# Designing a minibinder for a Streptomyces DUF4404 protein

The target is a DUF4404 family protein, or possibly one domain of it, from an unclassified Streptomyces.

Target sequence: MPTHELRTSLTTLREQAADPSLSPGERAHLADLVTRLEAAAAREDHSAEDHSAEGGLLEGLNQSLARFEINHPRIGATLNSIAHSLTSMGV

Starting binder, 78 residues: SRKEEAKRLAEDFKENNPKKADDYPENFENILSAFEEGSPEPVVKAYVEDLAEEVEKKALPDDKEVKELISKLLKILN

Computed backbone of the complex, before any changes:
Amino acid sequence: MPTHELRTSLTTLREQAADPSLSPGERAHLADLVTRLEAAAAREDHSAEDHSAEGGLLEGLNQSLARFEINHPRIGATLNSIAHSLTSMGV
Amino acid sequence: SRKEEAKRLAEDFKENNPKKADDYPENFENILSAFEEGSPEPVVKAYVEDLAEEVEKKALPDDKEVKELISKLLKILN
């Protein structure tokens, strides 16, 4: 189920954001993404009625994916899984 | 806005000093992409601080202009 896959991927991303190889900027960026994605996931749990708040989140995620994938392939893969989950949920 | 002022300053620097920006290609890409994505000021500031750390680490002899850019960006992003 997309919601379960999203929550699993967010748990993985939160763990990866603690990676000591991340720069302070990368860490701050991922923390911001995790916060926004967790808020989006919470809205999906309550209902599917308000998808408009998730606009732009997917676009920003895709831009972040490209940059993180170059230097942190495992984080890039996790971001890609999250993007696919959001797309499957109609975001 | 302060973020748009900082964004323009970083973009102008890269346009006017492309070889110096190319000494730190990943840092400049991270900073400019964060601006383009609309990242919060603390995220952009943290990436500028990453650039500052890399400048100190490389210690290139002609980094005066990059150091001045960093100082200006940090003042704006507070």
């Amino acid at each position: 189920m997309p919601t379960h896959e999203l929550r699993t991927s967010l748990t993985t991303l939160r763990e990866q954001a603690a990676d000591p190889s991340l720069s302070p900027g990368e860490r701050a960026h991922l923390a911001d993404l995790v916060t926004r994605l967790e808020a989006a996931a919470a809205r999906e749990d309550h209902s599917a009625e308000d998808h408009s708040a998730e606009g732009g989140l997917l676009e920003g995620l895709n831009q972040s994916l490209a940059r993180f994938e170059i230097n942190h392939p495992r984080i890039g893969a996790t971001l890609n899984s999250i993007a696919h989950s959001l797309t499957s949920m109609g975001v | 806005s302060r973020k748009e002022e900082a964004k323009r300053l970083a973009e102008d620097f890269k346009e006017n000093n492309p070889k110096k920006a190319d000494d730190y290609p990943e840092n400049f890409e991270n900073i400019l992409s964060a601006f383009e994505e609309g990242s919060p000021e603390p995220v952009v500031k943290a990436y500028v601080e990453d650039l500052a750390e890399e400048v100190e680490k490389k210690a290139l002899p002609d980094d005066k202009e990059v150091k001045e850019l960093i100082s200006k960006l940090l003042k704006i992003l507070n």

The target's site is mostly helical, spanning Ser23 to Arg36 and Gly60 to Asn71. The binder initially meets it with Ser33 and Glu37 on helix 3, Pro40 in a loop, and Val43, Tyr47 and Asp50 on helix 4. Nothing was measured: all structures and binding effects are model predictions.

Each variant mutates the best design so far and is compared with it. Residues are the binder's unless assigned to the target.

## Variant 1

Q: Are lysine 20 to glutamate, glutamate 26 to glutamine and glutamate 37 to asparagine together a predicted upgrade or downgrade?

A: A downgrade. Glu37 hydrogen-bonds to target His29 and Ser64, packs against Gln63 and forms a salt bridge with Arg67. Shorter, neutral Asn37 only hydrogen-bonds to target Gln63, though Glu29 picks up a bridge to Arg67. Positions 20 and 26 make little or no contact, so losing Glu37 is the likeliest cause.

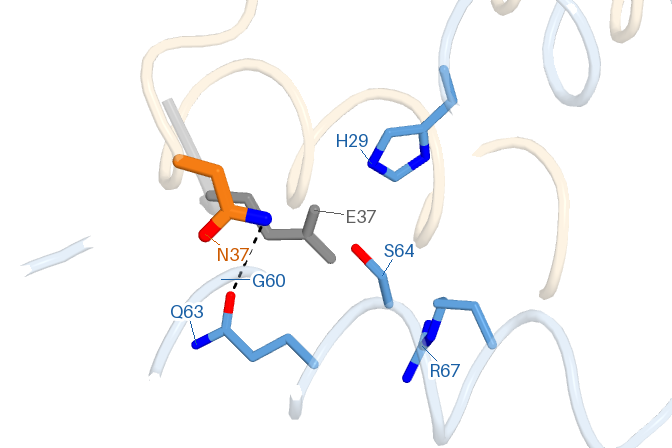
Glutamate 37 to asparagine near target His29, Gln63, Ser64 and Arg67, with the old side chain gray, the new one orange and target residues blue. Only one of the repeated predictions is pictured each time, with dashes for its possible hydrogen bonds; only those that persist from model to model count as bonds in the text.

## Variant 2

Q: Is predicted binding worse or better with glutamate 53 to methionine?

A: Neither; about unchanged. On helix 4, Glu53 has no lasting contact, while Met53 rests against target Pro24. This nonpolar contact may be too peripheral to matter.

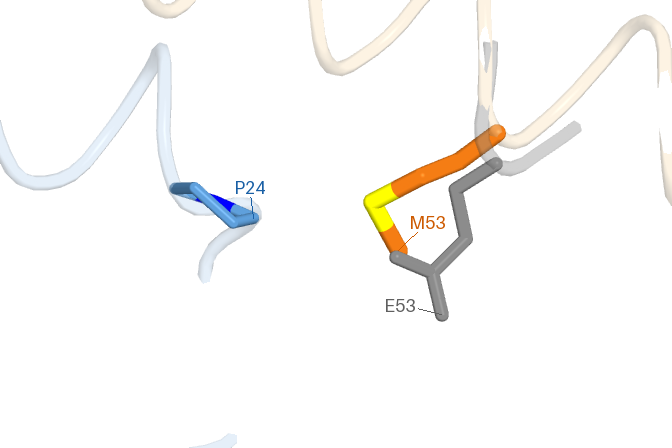
Glutamate 53 to methionine beside target Pro24.

## Variant 3

Q: Does proline 42 to tyrosine strengthen predicted binding?

A: Yes, it does. Pro42, on helix 4, makes no stable contact, whereas Tyr42 lies against target Ala28. The ring probably helps by covering that small nonpolar side chain. This becomes the best design so far.

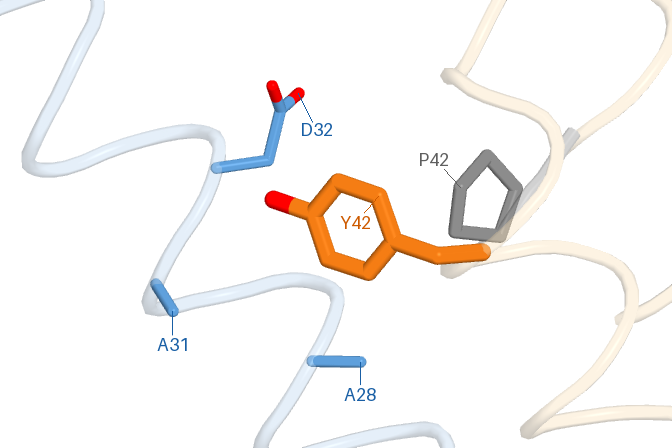
Proline 42 to tyrosine near target Ala28, Ala31 and Asp32.

## Variant 4

Q: For tyrosine 42 to phenylalanine, which way does predicted binding move?

A: No real change. Phe42 keeps the contact with target Ala28 and also touches Asp32. The ring seems to matter more than the hydroxyl here. Tyr42 stays.

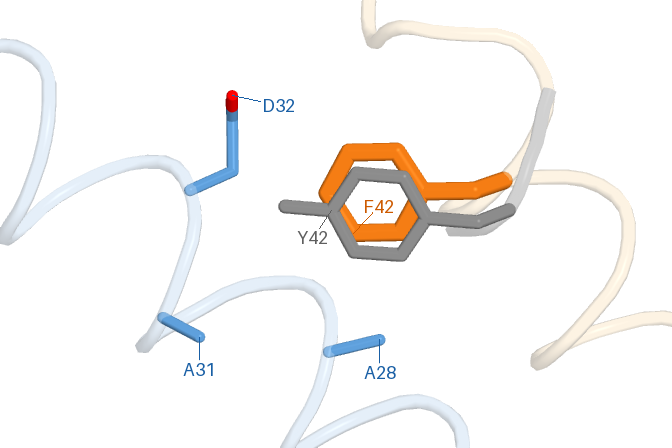
Tyrosine 42 to phenylalanine near target Ala28, Ala31 and Asp32.

## Variant 5

Q: With valine 43 to glutamine, is the binder expected to lose grip?

A: Yes, severely. Val43, on helix 4, nestles against target Ala28, His29 and Asp32. With Gln43, the model cannot place the binder reliably. A longer, polar side chain probably fits this close-packed spot poorly.

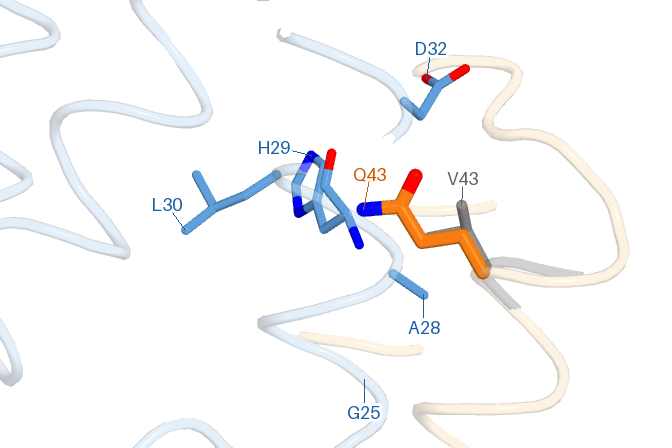
Valine 43 to glutamine, overlaid on the earlier design's pose, near target Ala28, His29 and Asp32.

## Variant 6

Q: Tighter or looser predicted binding after glutamate 26 to arginine?

A: Much looser. The binder's Glu26, on helix 3, hydrogen-bonds to target Asn71. Arg26 instead packs against that residue and forms a salt bridge with the target's own Glu26. These plausible contacts do not explain so large a drop.

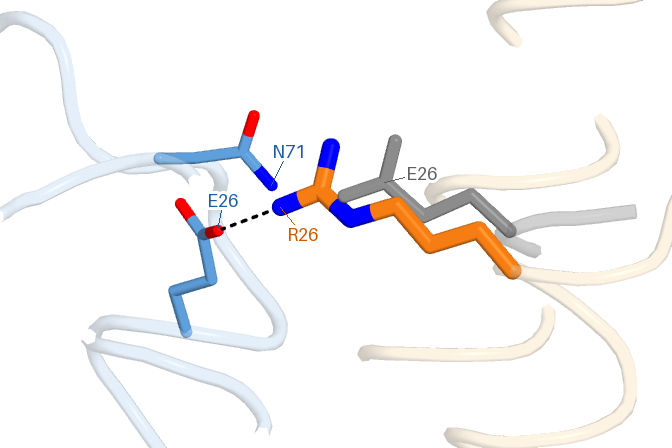
Binder glutamate 26 to arginine near target Glu26 and Asn71.

## Variant 7

Q: Is tyrosine 47 to asparagine a predicted upgrade or downgrade?

A: An upgrade. Tyr47 packs against target Gly25, Glu26 and His29 and hydrogen-bonds to His29. Asn47 trades all this for a hydrogen bond to target Arg67.

Elsewhere, Asn30 meets target Arg67 and Ala46 meets Pro24, while Ser33 leaves Arg67 and Glu37 leaves His29 and Gln63. The gain may come from this resettling of the interface. Asn47 joins Tyr42 in the best design so far.

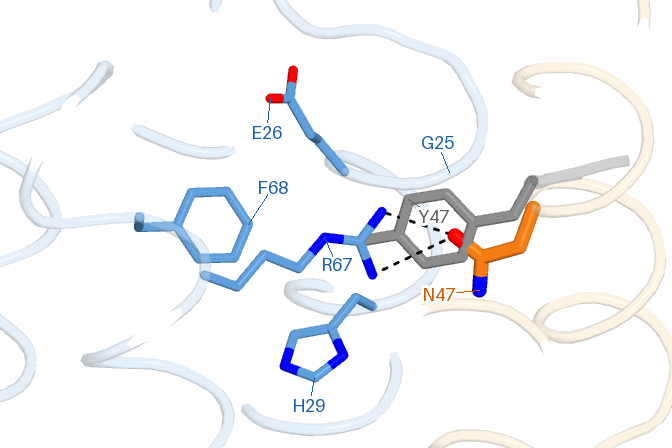
Tyrosine 47 to asparagine near target Gly25, Glu26, His29 and Arg67.

## Variant 8

Q: Is predicted binding worse or better with serine 39 to tryptophan?

A: Far worse. In the loop before helix 4, Ser39 only grazes target Asp32, while Trp39 presses against His29, Asp32 and Leu33. Tyr42 also gains hydrogen bonding to target Asp32, and Glu53 reaches Pro24. These added contacts leave the loss unexplained.

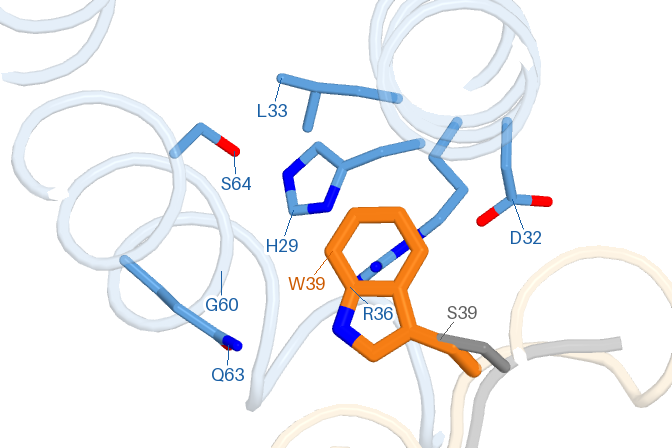
Serine 39 to tryptophan near target His29, Asp32 and Leu33.

## Variant 9

Q: Do glutamate 29 to lysine, alanine 46 to tyrosine and aspartate 50 to tyrosine strengthen predicted binding?

A: No, it becomes much weaker, and the binder's placement is uncertain. Before the change, Glu29 skims target Gln63 and Ala46 touches Pro24. Asp50 hydrogen-bonds to target Ser23 and the Gly25 backbone and pairs with Arg67. The rings may crowd this end of the target helix, and Asp50's charge is gone, but no mutation can be blamed individually.

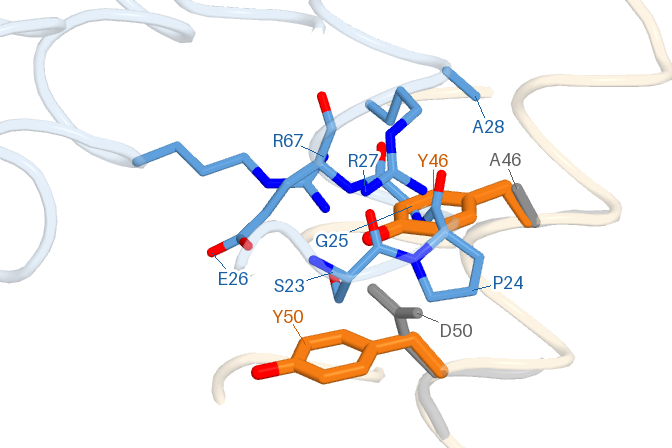
Alanine 46 and aspartate 50 to tyrosine, overlaid on the earlier design's pose, near target Ser23, Pro24, Gly25 and Arg67.

## Variant 10

Q: For valine 43 to methionine, which way does predicted binding move?

A: Sharply downward. Val43 sits against target Ala28 and Asp32, but Met43 yields no dependable binding arrangement. Methionine is nonpolar yet fares as badly as glutamine, suggesting that this position needs valine's compact shape.

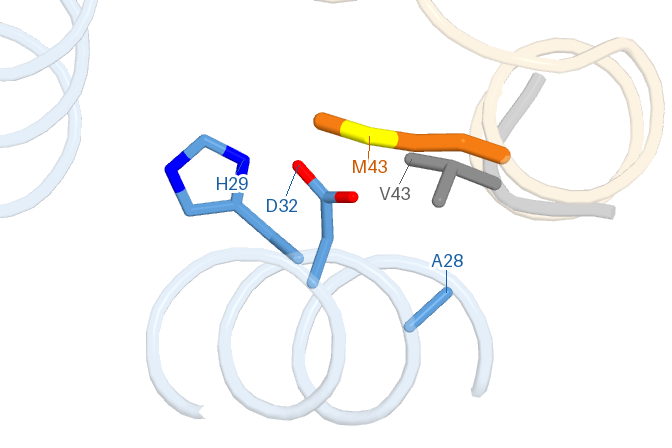
Valine 43 to methionine near target Ala28, His29 and Asp32.

## Variant 11

Q: With serine 39 to tryptophan, alanine 46 to glycine and asparagine 47 to tyrosine, is the binder expected to lose grip?

A: No, its predicted grip tightens. Trp39 packs against target His29, Asp32 and Gly60. Gly46 gives up alanine's contact with target Pro24 for a backbone-to-backbone hydrogen bond with Gly25. The restored Tyr47 lies against target Gly25, His29 and Arg67 and hydrogen-bonds to His29. Glu37 engages target Gln63 and Arg67, and Asn30 swaps packing on Arg67 for a backbone hydrogen bond.

Trp39 alone hurt in variant 8, so its effect seems to depend on its neighbors. Glycine may let the helices approach closely enough to seat both rings, though credit belongs to the combination. All three mutations enter the best design so far.

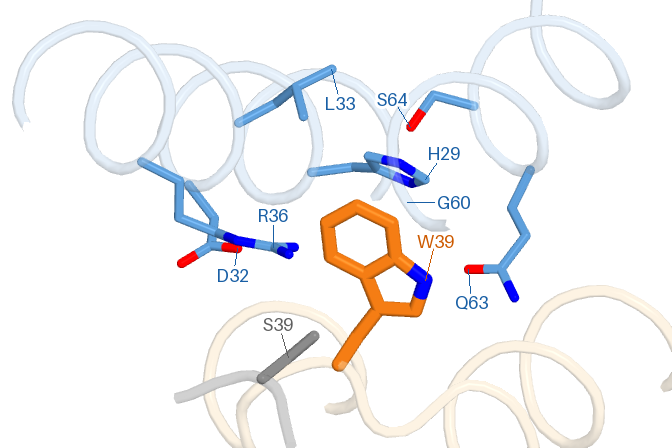
Serine 39 to tryptophan near target His29, Asp32 and Gly60.

## Variant 12

Q: Tighter or looser predicted binding after lysine 7 to arginine, lysine 20 to leucine and tryptophan 39 to serine?

A: Looser. Positions 7 and 20, on helices 1 and 2, stay clear of the target. Ser39 loses the ring's packing, and hydrogen bonds from Asn30 to target Arg67 and Tyr42 to target Asp32 disappear, as does Glu37's contact with Gln63. Trp39 probably supports this interface, although it was not changed alone.

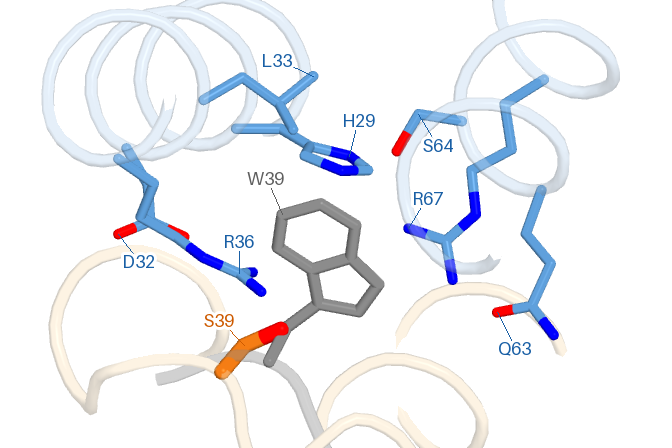
Tryptophan 39 to serine near target His29, Asp32 and Leu33.

## Variant 13

Q: Are glutamate 26 to isoleucine, valine 43 to methionine and tyrosine 47 to proline a predicted upgrade or downgrade?

A: A large downgrade, with no trustworthy placement of the binder. Glu26 only brushes target Asn71, but Val43 and Tyr47 both pack around target His29. Met43 was already damaging alone, and proline, which lacks a backbone NH, may also disrupt helix 4.

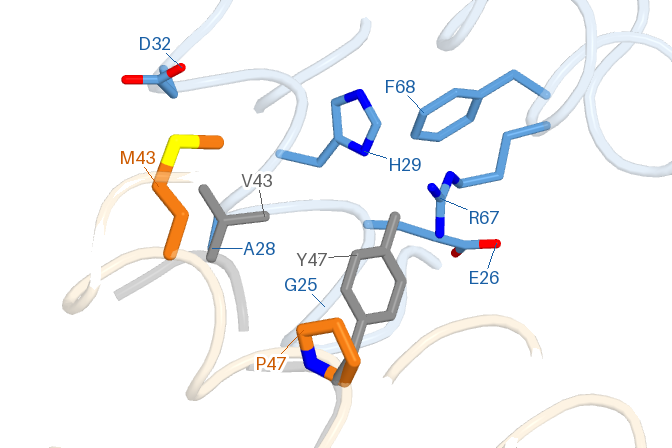
Valine 43 to methionine and tyrosine 47 to proline, overlaid on the earlier design's pose, near target Gly25, Ala28, His29 and Asp32.

## Variant 14

Q: Is predicted binding worse or better with tyrosine 47 to glutamine?

A: Far worse. Gln47 touches target Gly25 and hydrogen-bonds to its backbone and to Arg67, but abandons His29. Asn30's hydrogen bond and Glu37's salt bridge to target Arg67 vanish, while Trp39 gains contacts with Leu33 and Gln63. Since another amide, asparagine, helped in variant 7, the preference for tyrosine probably depends on having Trp39 and Gly46 nearby.

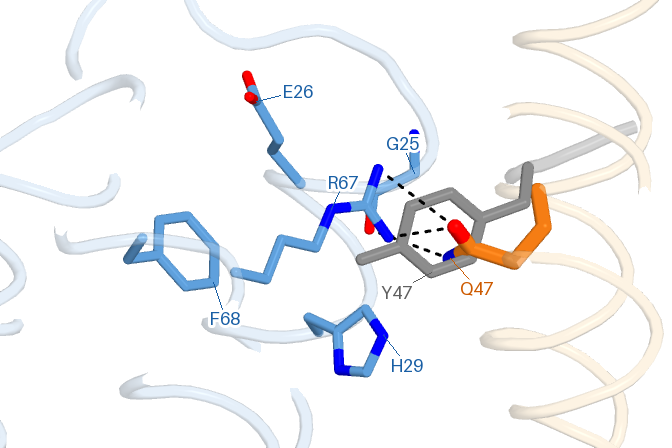
Tyrosine 47 to glutamine near target Gly25, His29 and Arg67.

## Variant 15

Q: Do serine 33 to aspartate, tryptophan 39 to arginine and tyrosine 47 to glutamate strengthen predicted binding?

A: No, it gets weaker. Asp33 loses serine's faint contact with target Arg67. Arg39 forms a salt bridge with target Asp32 but sits near the like-charged Arg36. Glu47 touches target Gly25 and pairs with Arg67, which Glu37 and Asn30 release. The new charge pairs apparently cannot replace the aromatic packing around target His29, though the effects cannot be separated.

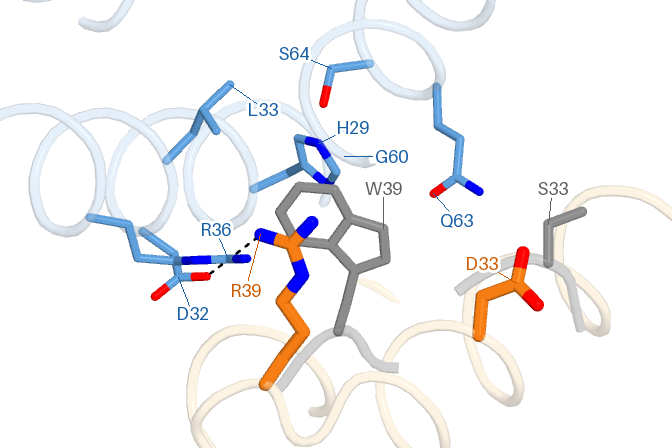
Tryptophan 39 to arginine and serine 33 to aspartate, with target His29, Asp32, Arg36 and Gln63.

## Variant 16

Q: For glutamate 49 to aspartate, which way does predicted binding move?

A: Essentially nowhere. Both side chains reach from helix 4 to target Pro24 and carry the same charge, so length seems unimportant here. Glu49 stays.

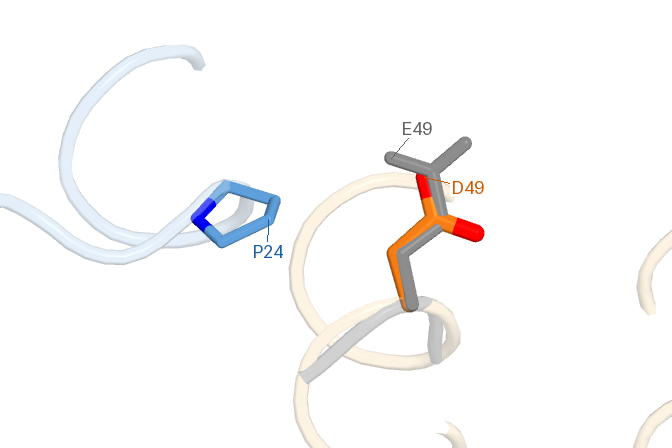
Glutamate 49 to aspartate beside target Pro24.

## Variant 17

Q: With serine 33 to tyrosine, is the binder expected to lose grip?

A: Yes, markedly. Ser33 hardly reaches target Arg67, whereas Tyr33 packs against Arg67 and Gln63 and hydrogen-bonds to Gln63. However, Glu37 loses its salt bridge, Trp39 leaves target Gly60, and Asn30's bond to Arg67 shifts from backbone to side chain. The ring probably displaces more useful contacts than it adds.

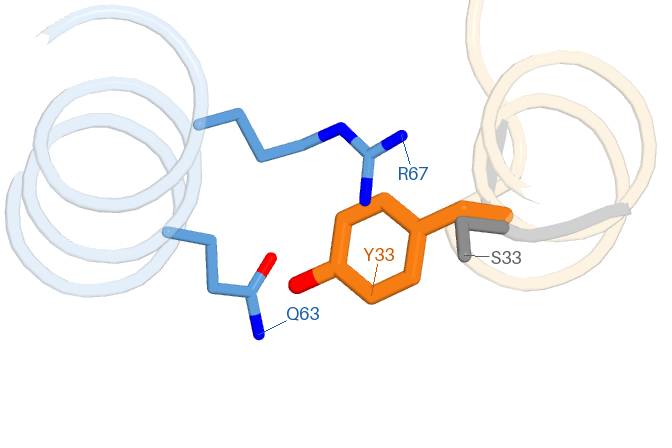
Serine 33 to tyrosine near target Gln63 and Arg67.

## What this target wants

The best design overall is variant 11, with a confidently modelled interface and far better predicted binding than the start. It differs from the start by Trp39, Tyr42 and Gly46.

Final sequence: SRKEEAKRLAEDFKENNPKKADDYPENFENILSAFEEGWPEYVVKGYVEDLAEEVEKKALPDDKEVKELISKLLKILN

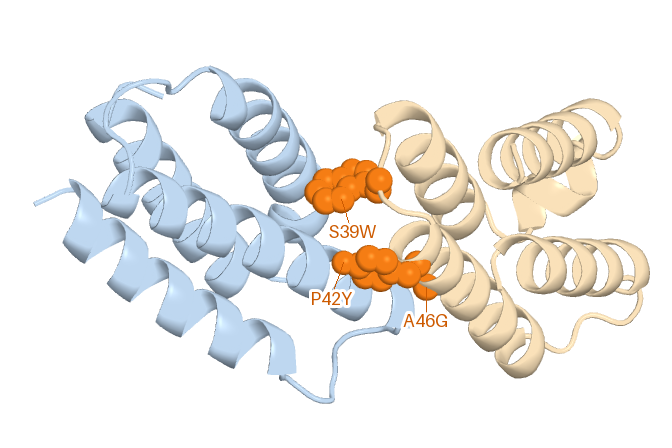
The final complex, with the target pale blue, the binder pale orange and side chains that differ from the start as orange spheres.

The predictions favor close packing over target Ala28, His29 and Asp32, with compact valine at 43 and an aromatic ring at 42. They favor Trp39, Gly46 and Tyr47 as a set, with the rings against target His29 and glycine against the Gly25 backbone. Asparagine suits 47 when Ser39 and Ala46 are present.

Around this center, the favored design keeps Pro40 against target Asp32, acidic Glu37 and Asn30 engaging Arg67, and Asp50 bonding to Ser23 and Gly25, although none was tested alone. Positions 49 and 53, beside target Pro24, appear tolerant.

The predictions argue against longer side chains at 43, a bulky ring at 33, arginine at 26, glutamine at 47 within the aromatic set, and Trp39 without its partners. Added contacts alone do not ensure better predicted binding, particularly when they displace existing bonds to target Arg67.